User: The target is 2-C-methyl-D-erythritol 2,4-cyclodiphosphate synthase from unclassified Gammaproteobacteria.

Target sequence: MRVGFGFDTHELEKGTSIRLGGIDIPSDYSIIAHSDGDIVFHACADAIYGALAIGDIGEHFPDTKKSNENIDSAIILNHAIEKTESMGFCVNNIDITIILESPKISKYKKEIVINLSQILKTDVKNVSLKASTSEKLGFIGKNLGLTCYSIVSLLMKNS

Starting minibinder: GALIERLERQIAQQLQRVMEAFDIYARSPAGSKEGKRNKREMQRAIKRLRRLMREFNREEDKEQ

Co-folded model of the target and the binder:
């Protein structure tokens, strides 16, 4: 068994939607990022890279490279899964926490979990997604930013 | 064994410290010097967590 921790935070600007776990959600804000800003995919990939001991997102997808500008974050998470498989591992479970003041994401959680389970190649029961607010406190509570973190466990494929 | 169990407890404790450091950072005024300091403290806590996880992973690999 291997464990990893991933973390991502970004600023918000006025906008019309945010993308979380591959799902576009209507919002008065949009994420400021060099990618499509999907912090759920970023945190999951970062946790997987950590569990595999192969660095972080910035090492694999540096912001200074033009081909990474506006990159689809699904490419990042797919790359982490390809590395997982090539090293003889599979995703056992993942626990994901999103912290944002708005919008409410409760009605999108099931769709996000299903999409994640397909990309991670694991059962939906192994993917946990939680959301909370900062109770209107600090930069998250004022809609100036949002964050996501995740903890992943990997198992060796087949013995 | 005893080393793996100790590492599991240390990871759980350090995860709690990361969550506390994040809460402090998230409550900081936007763009403040305090916020920048709190961000660095959170990042240091995350680095410590990741070091413990790498150590746990190495010990788990020895038992497989």
């Amino acid at each position: 068994m291997r464990v990893g921790f991933g973390f991502d935070t970004h600023e918000l600007e006025k906008g019309t939607s945010i993308r979380l776990g591959g799902i576009d959600i209507p919002s008065d804000y949009s994420i400021i990022a060099h990618s499509d800003g999907d912090i759920v995919f970023h945190a999951c990939a970062d946790a997987i890279y950590g569990a595999l001991a192969i660095g972080d997102i910035g090492e694999h997808f540096p912001d200074t490279k033009k081909s990474n500008e506006n990159i689809d974050s699904a490419i990042i998470l797919n790359h982490a899964i390809e590395k997982t498989e090539s090293m003889g591992f599979c995703v056992n479970n993942i626990d994901i926490t999103i912290i944002l003041e708005s919008p409410k994401i409760s009605k999108y959680k099931k769709e996000i979990v299903i999409n994640l389970s397909q990309i991670l190649k694991t059962d939906v029961k192994n993917v946990s997604l939680k959301a909370s607010t900062s109770e209107k406190l600090g930069f998250i509570g004022k809609n100036l930013g949002l964050t996501c973190y995740s903890i992943v466990s990997l198992l060796m494929k087949n013995s | 064994g005893a080393l793996i169990e100790r590492l599991e407890r240390q990871i759980a404790q350090q995860l709690q410290r990361v969550m506390e450091a994040f809460d402090i950072y998230a409550r900081s005024p936007a763009g403040s010097k305090e916020g920048k300091r709190n961000k660095r403290e959170m990042q240091r806590a995350i680095k410590r967590l990741r070091r413990l996880m790498r150590e746990f992973n190495r010990e788990e690999d020895k038992e497989q």

All structures and binding effects here are computed, not measured.

What do the binder mutations Y25F, A26V and F56V do?

Reply: This candidate is predicted to bind worse than the start. Position 25 still meets target F139 without its hydroxyl, and V26 gains contact with target I140, but the short V56 hardly reaches target V3. That loss may contribute, though the mutations are not separated.

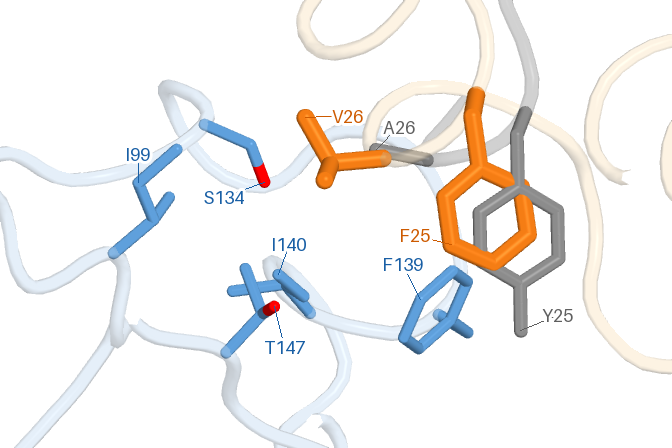
A26V and Y25F near target I99, F139 and I140, with old side chains gray, new ones orange and target residues blue. The close-ups each come from a single predicted structure, whose polar contacts are dashed; a bond that most other predictions lack is treated as absent in the text.

User: What about I46Y with E60K?

Reply: The pair comes out behind the start in the prediction. K60 gains contact with target M1, but where I46 lies against target F5 and F7, tyrosine keeps only F5. Binder R50 also loses its salt bridge to target D46, suggesting that the bulky ring disturbs its neighbor.

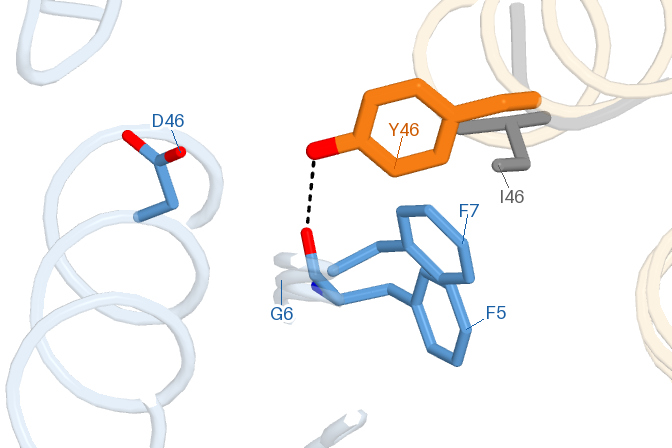
I46Y beside target F5, F7 and D46.

User: And I46Y with A26L?

Reply: This is expected to be a much weaker binder than the start. L26 reaches target I99, F139, I140 and T147, possibly crowding a space suited to alanine. Y46 hydrogen-bonds to the backbone of target F5, while binder R50 loses both its own bond there and its salt bridge.

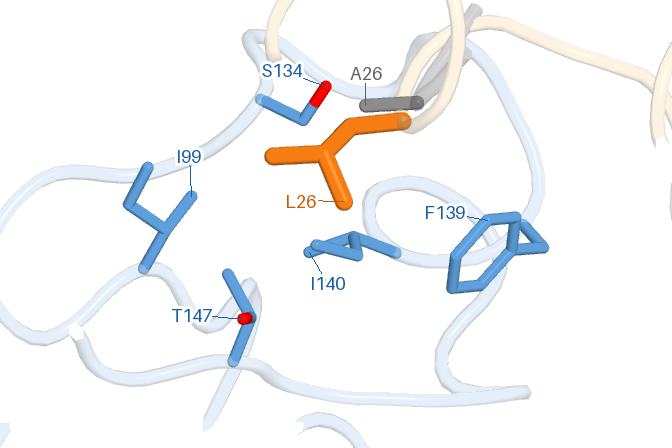
A26L among target I99, F139, I140 and T147.

User: How do F22Y, F56S and E60D fare?

Reply: They are predicted to be damaging relative to the start. Y22 keeps the contacts with target F7, I99 and T147, and position 60 remains marginal. The clearest loss is at 56, where a small polar serine gives up phenylalanine's hydrophobic contact with target V3.

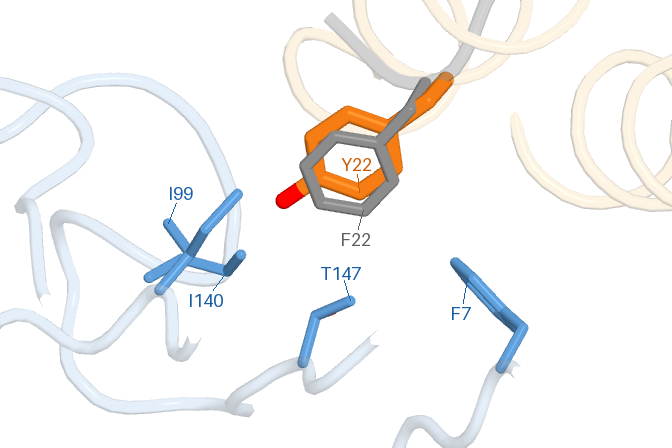
F22Y beside target F7, I99 and T147.

User: What happens with S28I, M53Q, N57I and E60F?

Reply: The candidate comes out far behind the start in the prediction. It cannot be placed reliably, so its contacts are unknown. In the start, M53 covers target V3, G4 and F5, and N57 hydrogen-bonds to the backbone of target V3. Making the former polar and the latter nonpolar plausibly undermines both roles.

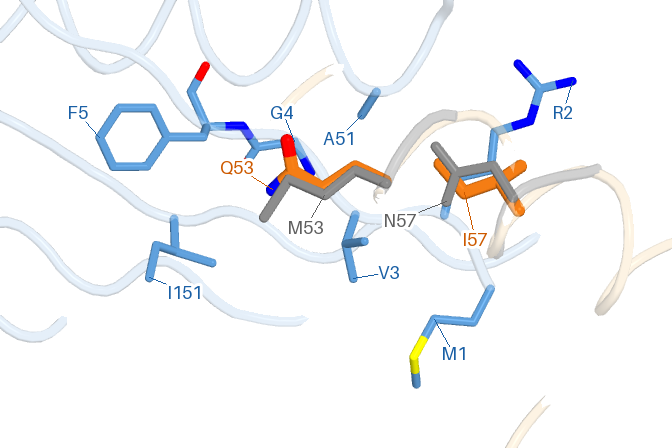
M53Q and N57I laid onto the earlier design's pose, near target R2, V3, G4 and F5.

User: What does Y25W do alone?

Reply: It is predicted to bind better, and becomes the running best. Tryptophan keeps tyrosine's contact with target F139 and also reaches target T9. The larger ring system probably helps by burying more of this surface.

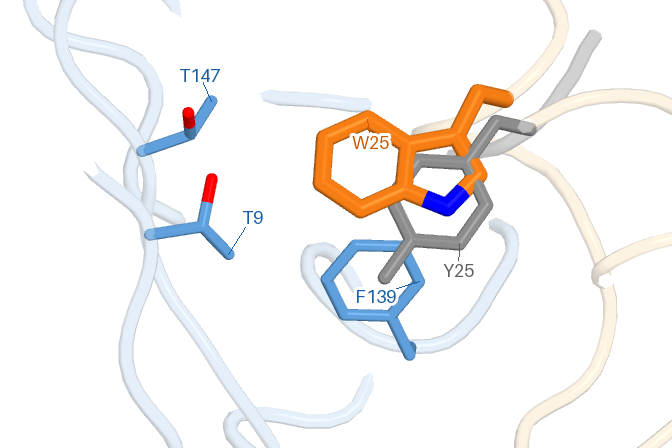
Y25W with target T9, F139 and T147.

User: With W25 in place, what about V18E and F56Y?

Reply: This candidate is expected to be a weaker binder than the running best. Y56 touches target M1 as well as V3, but E18 largely leaves target F5, an aromatic surface poorly suited to a charge. Binder L15 also loses target F5, and binder A26 loses target I140.

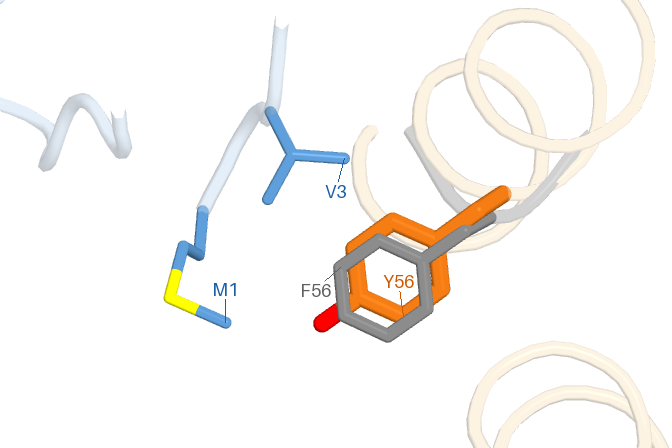
F56Y beside target M1 and V3.

User: And V18I, F22L, R50Q and M53E?

Reply: Together they are predicted to be very damaging. I18 still meets target F5, but L22 keeps only F7 from a target patch that also includes F5, T147 and Y149. Q50 loses arginine's salt bridge and backbone bond. New backbone bonds, from E53 to target F5 and N57 to target A51, apparently cannot compensate, and binder F56 and N57 both lose their hold on target V3.

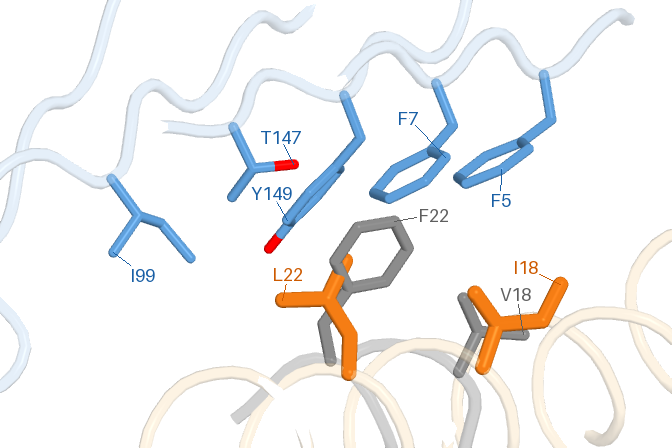
F22L and V18I near target F5, F7, T147 and Y149.

User: What comes of D23R and K39Y?

Reply: They come out ahead in the prediction and join W25 in the running best. The contacts do not explain why: position 23 has no lasting partner before or after, and Y39 only grazes target F7.

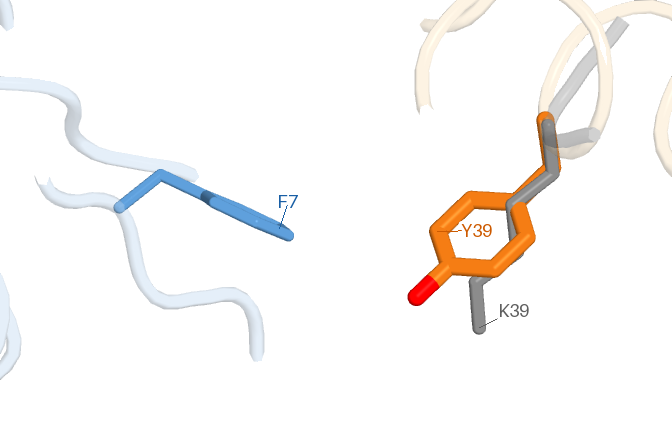
K39Y near target F7.

User: How about F22M and Q43L?

Reply: These are predicted to be tolerated, with no clear gain, so the running best stays. M22 keeps target F7 and Y149 while losing F5 and T147, and position 43 gives up only a faint contact. A flexible hydrophobic side chain seems able to replace the ring at 22.

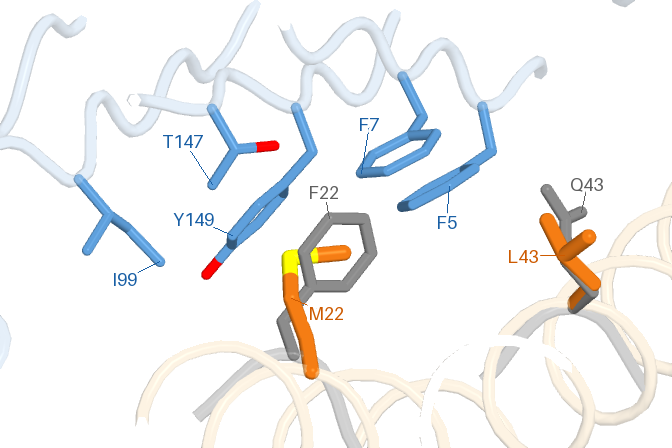
F22M and Q43L near target F5, F7 and Y149.

User: What about F22W alone?

Reply: It is predicted to bind much worse. Tryptophan loses target F5, although it adds target T97 and I99 and a hydrogen bond to T147. The added contacts do not account for the outcome; the ring may be too large to fit without strain.

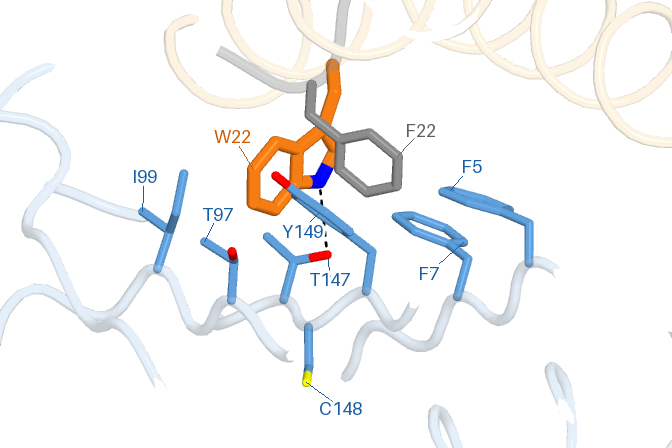
F22W among target F7, T97, I99, T147 and Y149.

User: What is the effect of A26Y, Q43A, N57S and E60Q?

Reply: The candidate is expected to be a far weaker binder. Y26 spreads across target I99, S134, F139 and I140, while binder F22 loses target F5 and W25 loses target T147, as though the ring wedges the helix away. S57 and Q60 also give up backbone hydrogen bonds to target V3 and M1, so either region could be responsible.

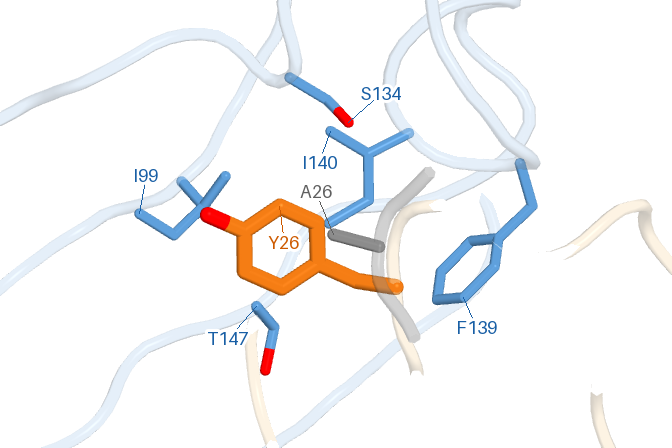
A26Y among target I99, S134, F139 and I140.

User: And R27K?

Reply: It comes out about level in the prediction and is not kept. Lysine preserves the salt bridge to target E135 and the contact with L137, adding target S134. Either long, positive side chain appears to serve.

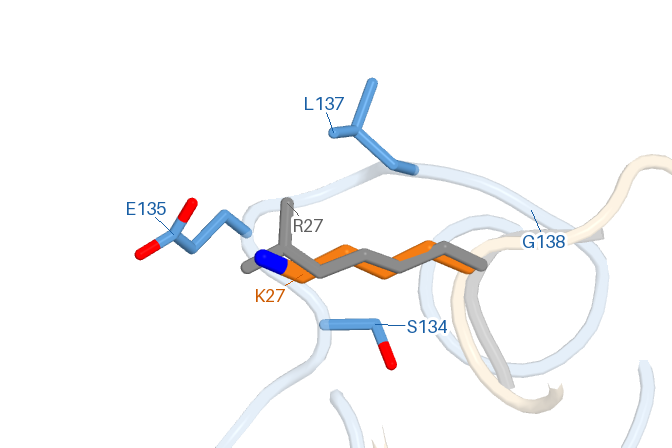
R27K beside target S134, E135 and L137.

User: What do M19D, F22I, R27K and P29F do together?

Reply: They are predicted to be advantageous, and all enter the running best. D19 adds a hydrogen bond to target Y149, the smaller I22 retains target F7 and Y149, and F29 settles against target G138. Binder R23 now reaches target I99 and hydrogen-bonds to S132, perhaps because there is more room beside it. R27K is neutral alone, so the gain probably involves the other mutations, though none is isolated.

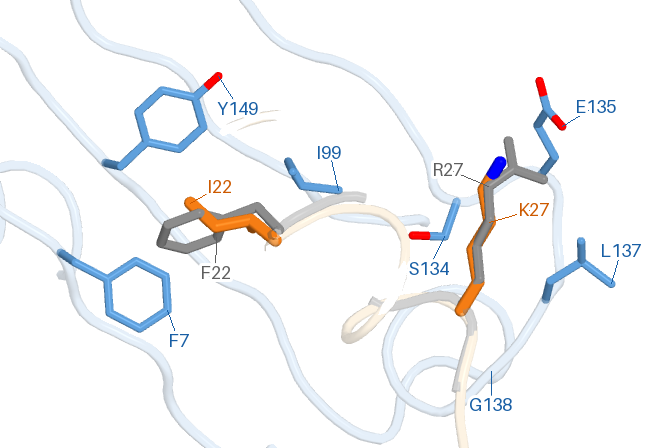
F22I and R27K with target F7, E135, L137 and Y149.

User: From there, what about R23V, S28P, R50P and F56N?

Reply: This candidate is predicted to bind far worse, and no dependable bound arrangement emerges. The mutations remove side chains that engage target S132, D46 and V3. Proline also lacks a backbone NH, so it could disrupt the helix at 50 and may disturb the backbone bond between binder S28 and target F139.

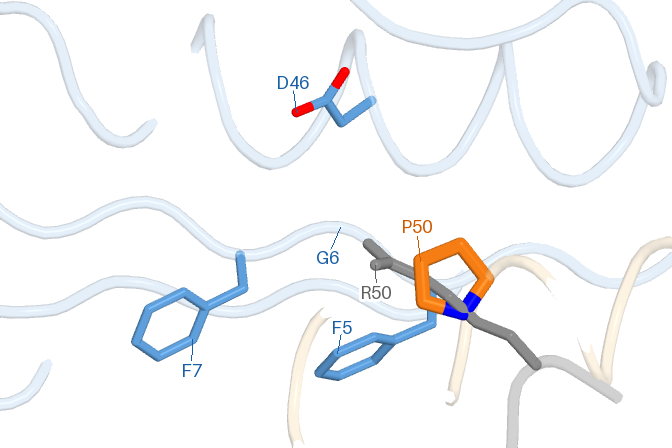
R50P near target F5, F7 and D46.

User: How do L49Q, R50V, F56V and E60D compare?

Reply: They come out behind the running best in the prediction. Q49 still touches target F5, but V50 can form neither the salt bridge to target D46 nor the bond to the F5 backbone. The shorter V56 and D60 also withdraw from target V3 and M1, so lost reach is a likely factor.

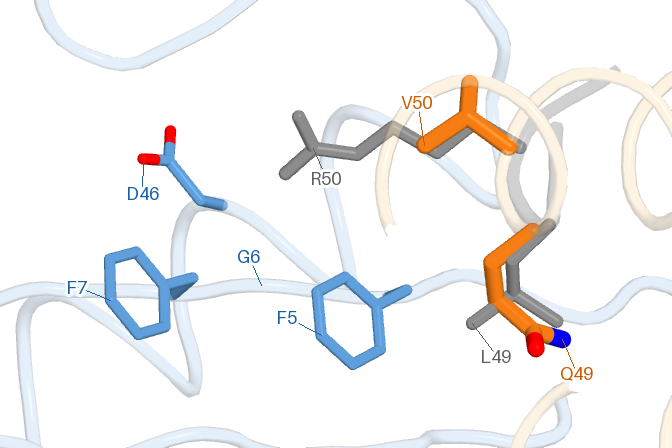
R50V and L49Q beside target F5, F7 and D46.

User: What about V18F, I22M, W25Y and K27G?

Reply: A weaker binder is expected. F18 extends to target F7 and Y149, and M22 trades target F7 for I99. However, Y25 loses target F7 and T9, and G27 loses the salt bridge to target E135. Reversing the favorable Y25W and putting glycine in a helix are both plausible costs.

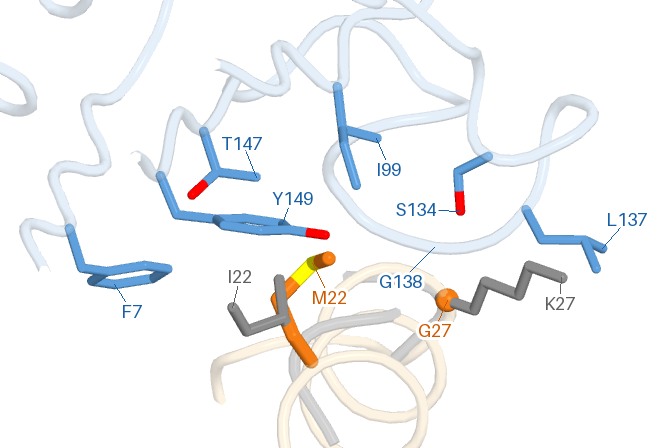
I22M and K27G near target F7, I99, L137 and Y149.

User: And Q43M, I46M, L52I and E60T?

Reply: The set is predicted to be tolerated, leaving the running best unchanged. M46 keeps target F5 and F7, T60 hydrogen-bonds to the backbone of target M1, and neither M43 nor I52 has a lasting partner. Flexible methionine seems easier to accommodate at 46 than tyrosine.

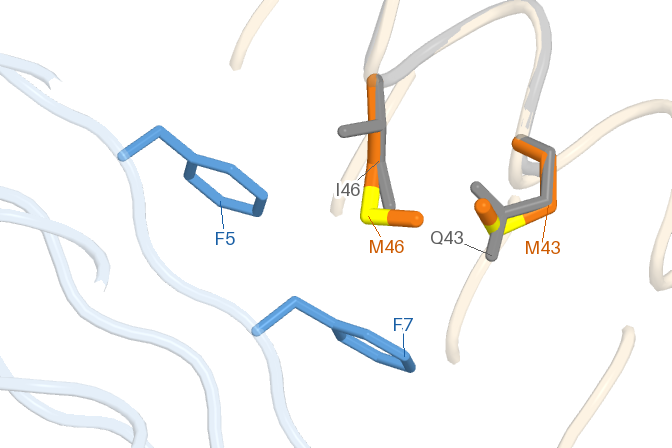
I46M and Q43M near target F5 and F7.

User: What happens with G1N, A30P and Y39H?

Reply: This candidate is expected to be a stronger binder and becomes the running best. P30 rests against target F139, which alanine only brushes, and binder F29 gains target F139 and L144. N1 and H39 make no stable target contact. Proline may steady the loop in a useful shape, though its effect is not isolated.

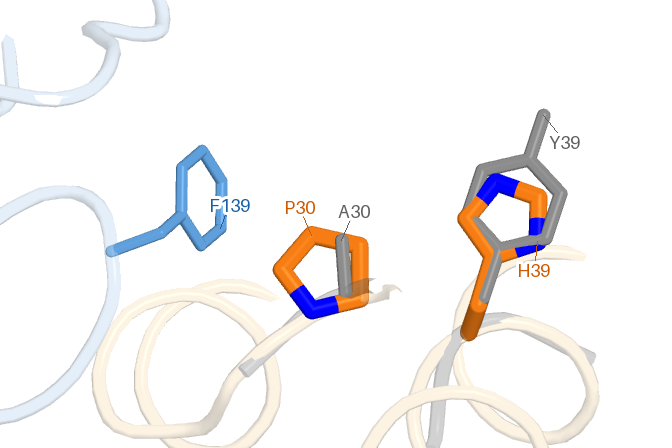
A30P and Y39H with target F139.

User: Which design is best overall, and what does this target want from a binder?

Reply: The best is that last candidate: NALIERLERQIAQQLQRVDEAIRIWAKSFPGSKEGKRNHREMQRAIKRLRRLMREFNREEDKEQ

It carries G1N, M19D, F22I, D23R, Y25W, R27K, P29F, A30P and K39H. It is predicted to bind far better than the start, with a confidently modelled interface.

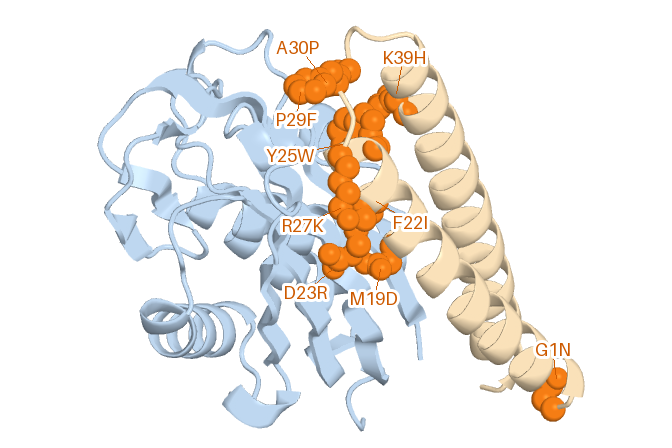
The final complex, with the target pale blue, the binder pale orange and side chains that differ from the start as orange spheres.

On the binder's first helix, the predictions favor hydrophobic residues at 15, 18 and 22 facing target I151, F5, F7 and Y149, with isoleucine, methionine or phenylalanine workable at 22. Tryptophan at 25, spanning target F7, T9 and F139, is the only gain shown by a lone mutation. Small A26 accompanies backbone bonds to target F139 and I140, while F29 and P30 cover the target around F139. Polar partners border this patch: D19 for target Y149, R23 for target S132, and lysine or arginine at 27 for target E135.

On the second helix, they favor hydrophobic side chains at 42, 46, 49, 53 and 56 along the target's M1 to F7 stretch. R50 pairs with target D46, R50 and N57 hydrogen-bond to the target backbone, and D61 pairs with target R2.

The predictions argue most directly against tryptophan at 22. From combined mutations, they also disfavor enlarging A26, putting glutamate at 18 or tyrosine at 46, replacing R50, M53, F56 or N57, and introducing helix-breaking residues within the helices. They favor side chains that fit their space and preserve neighboring hydrogen bonds and salt bridges, even when a bulkier one would touch more of the target.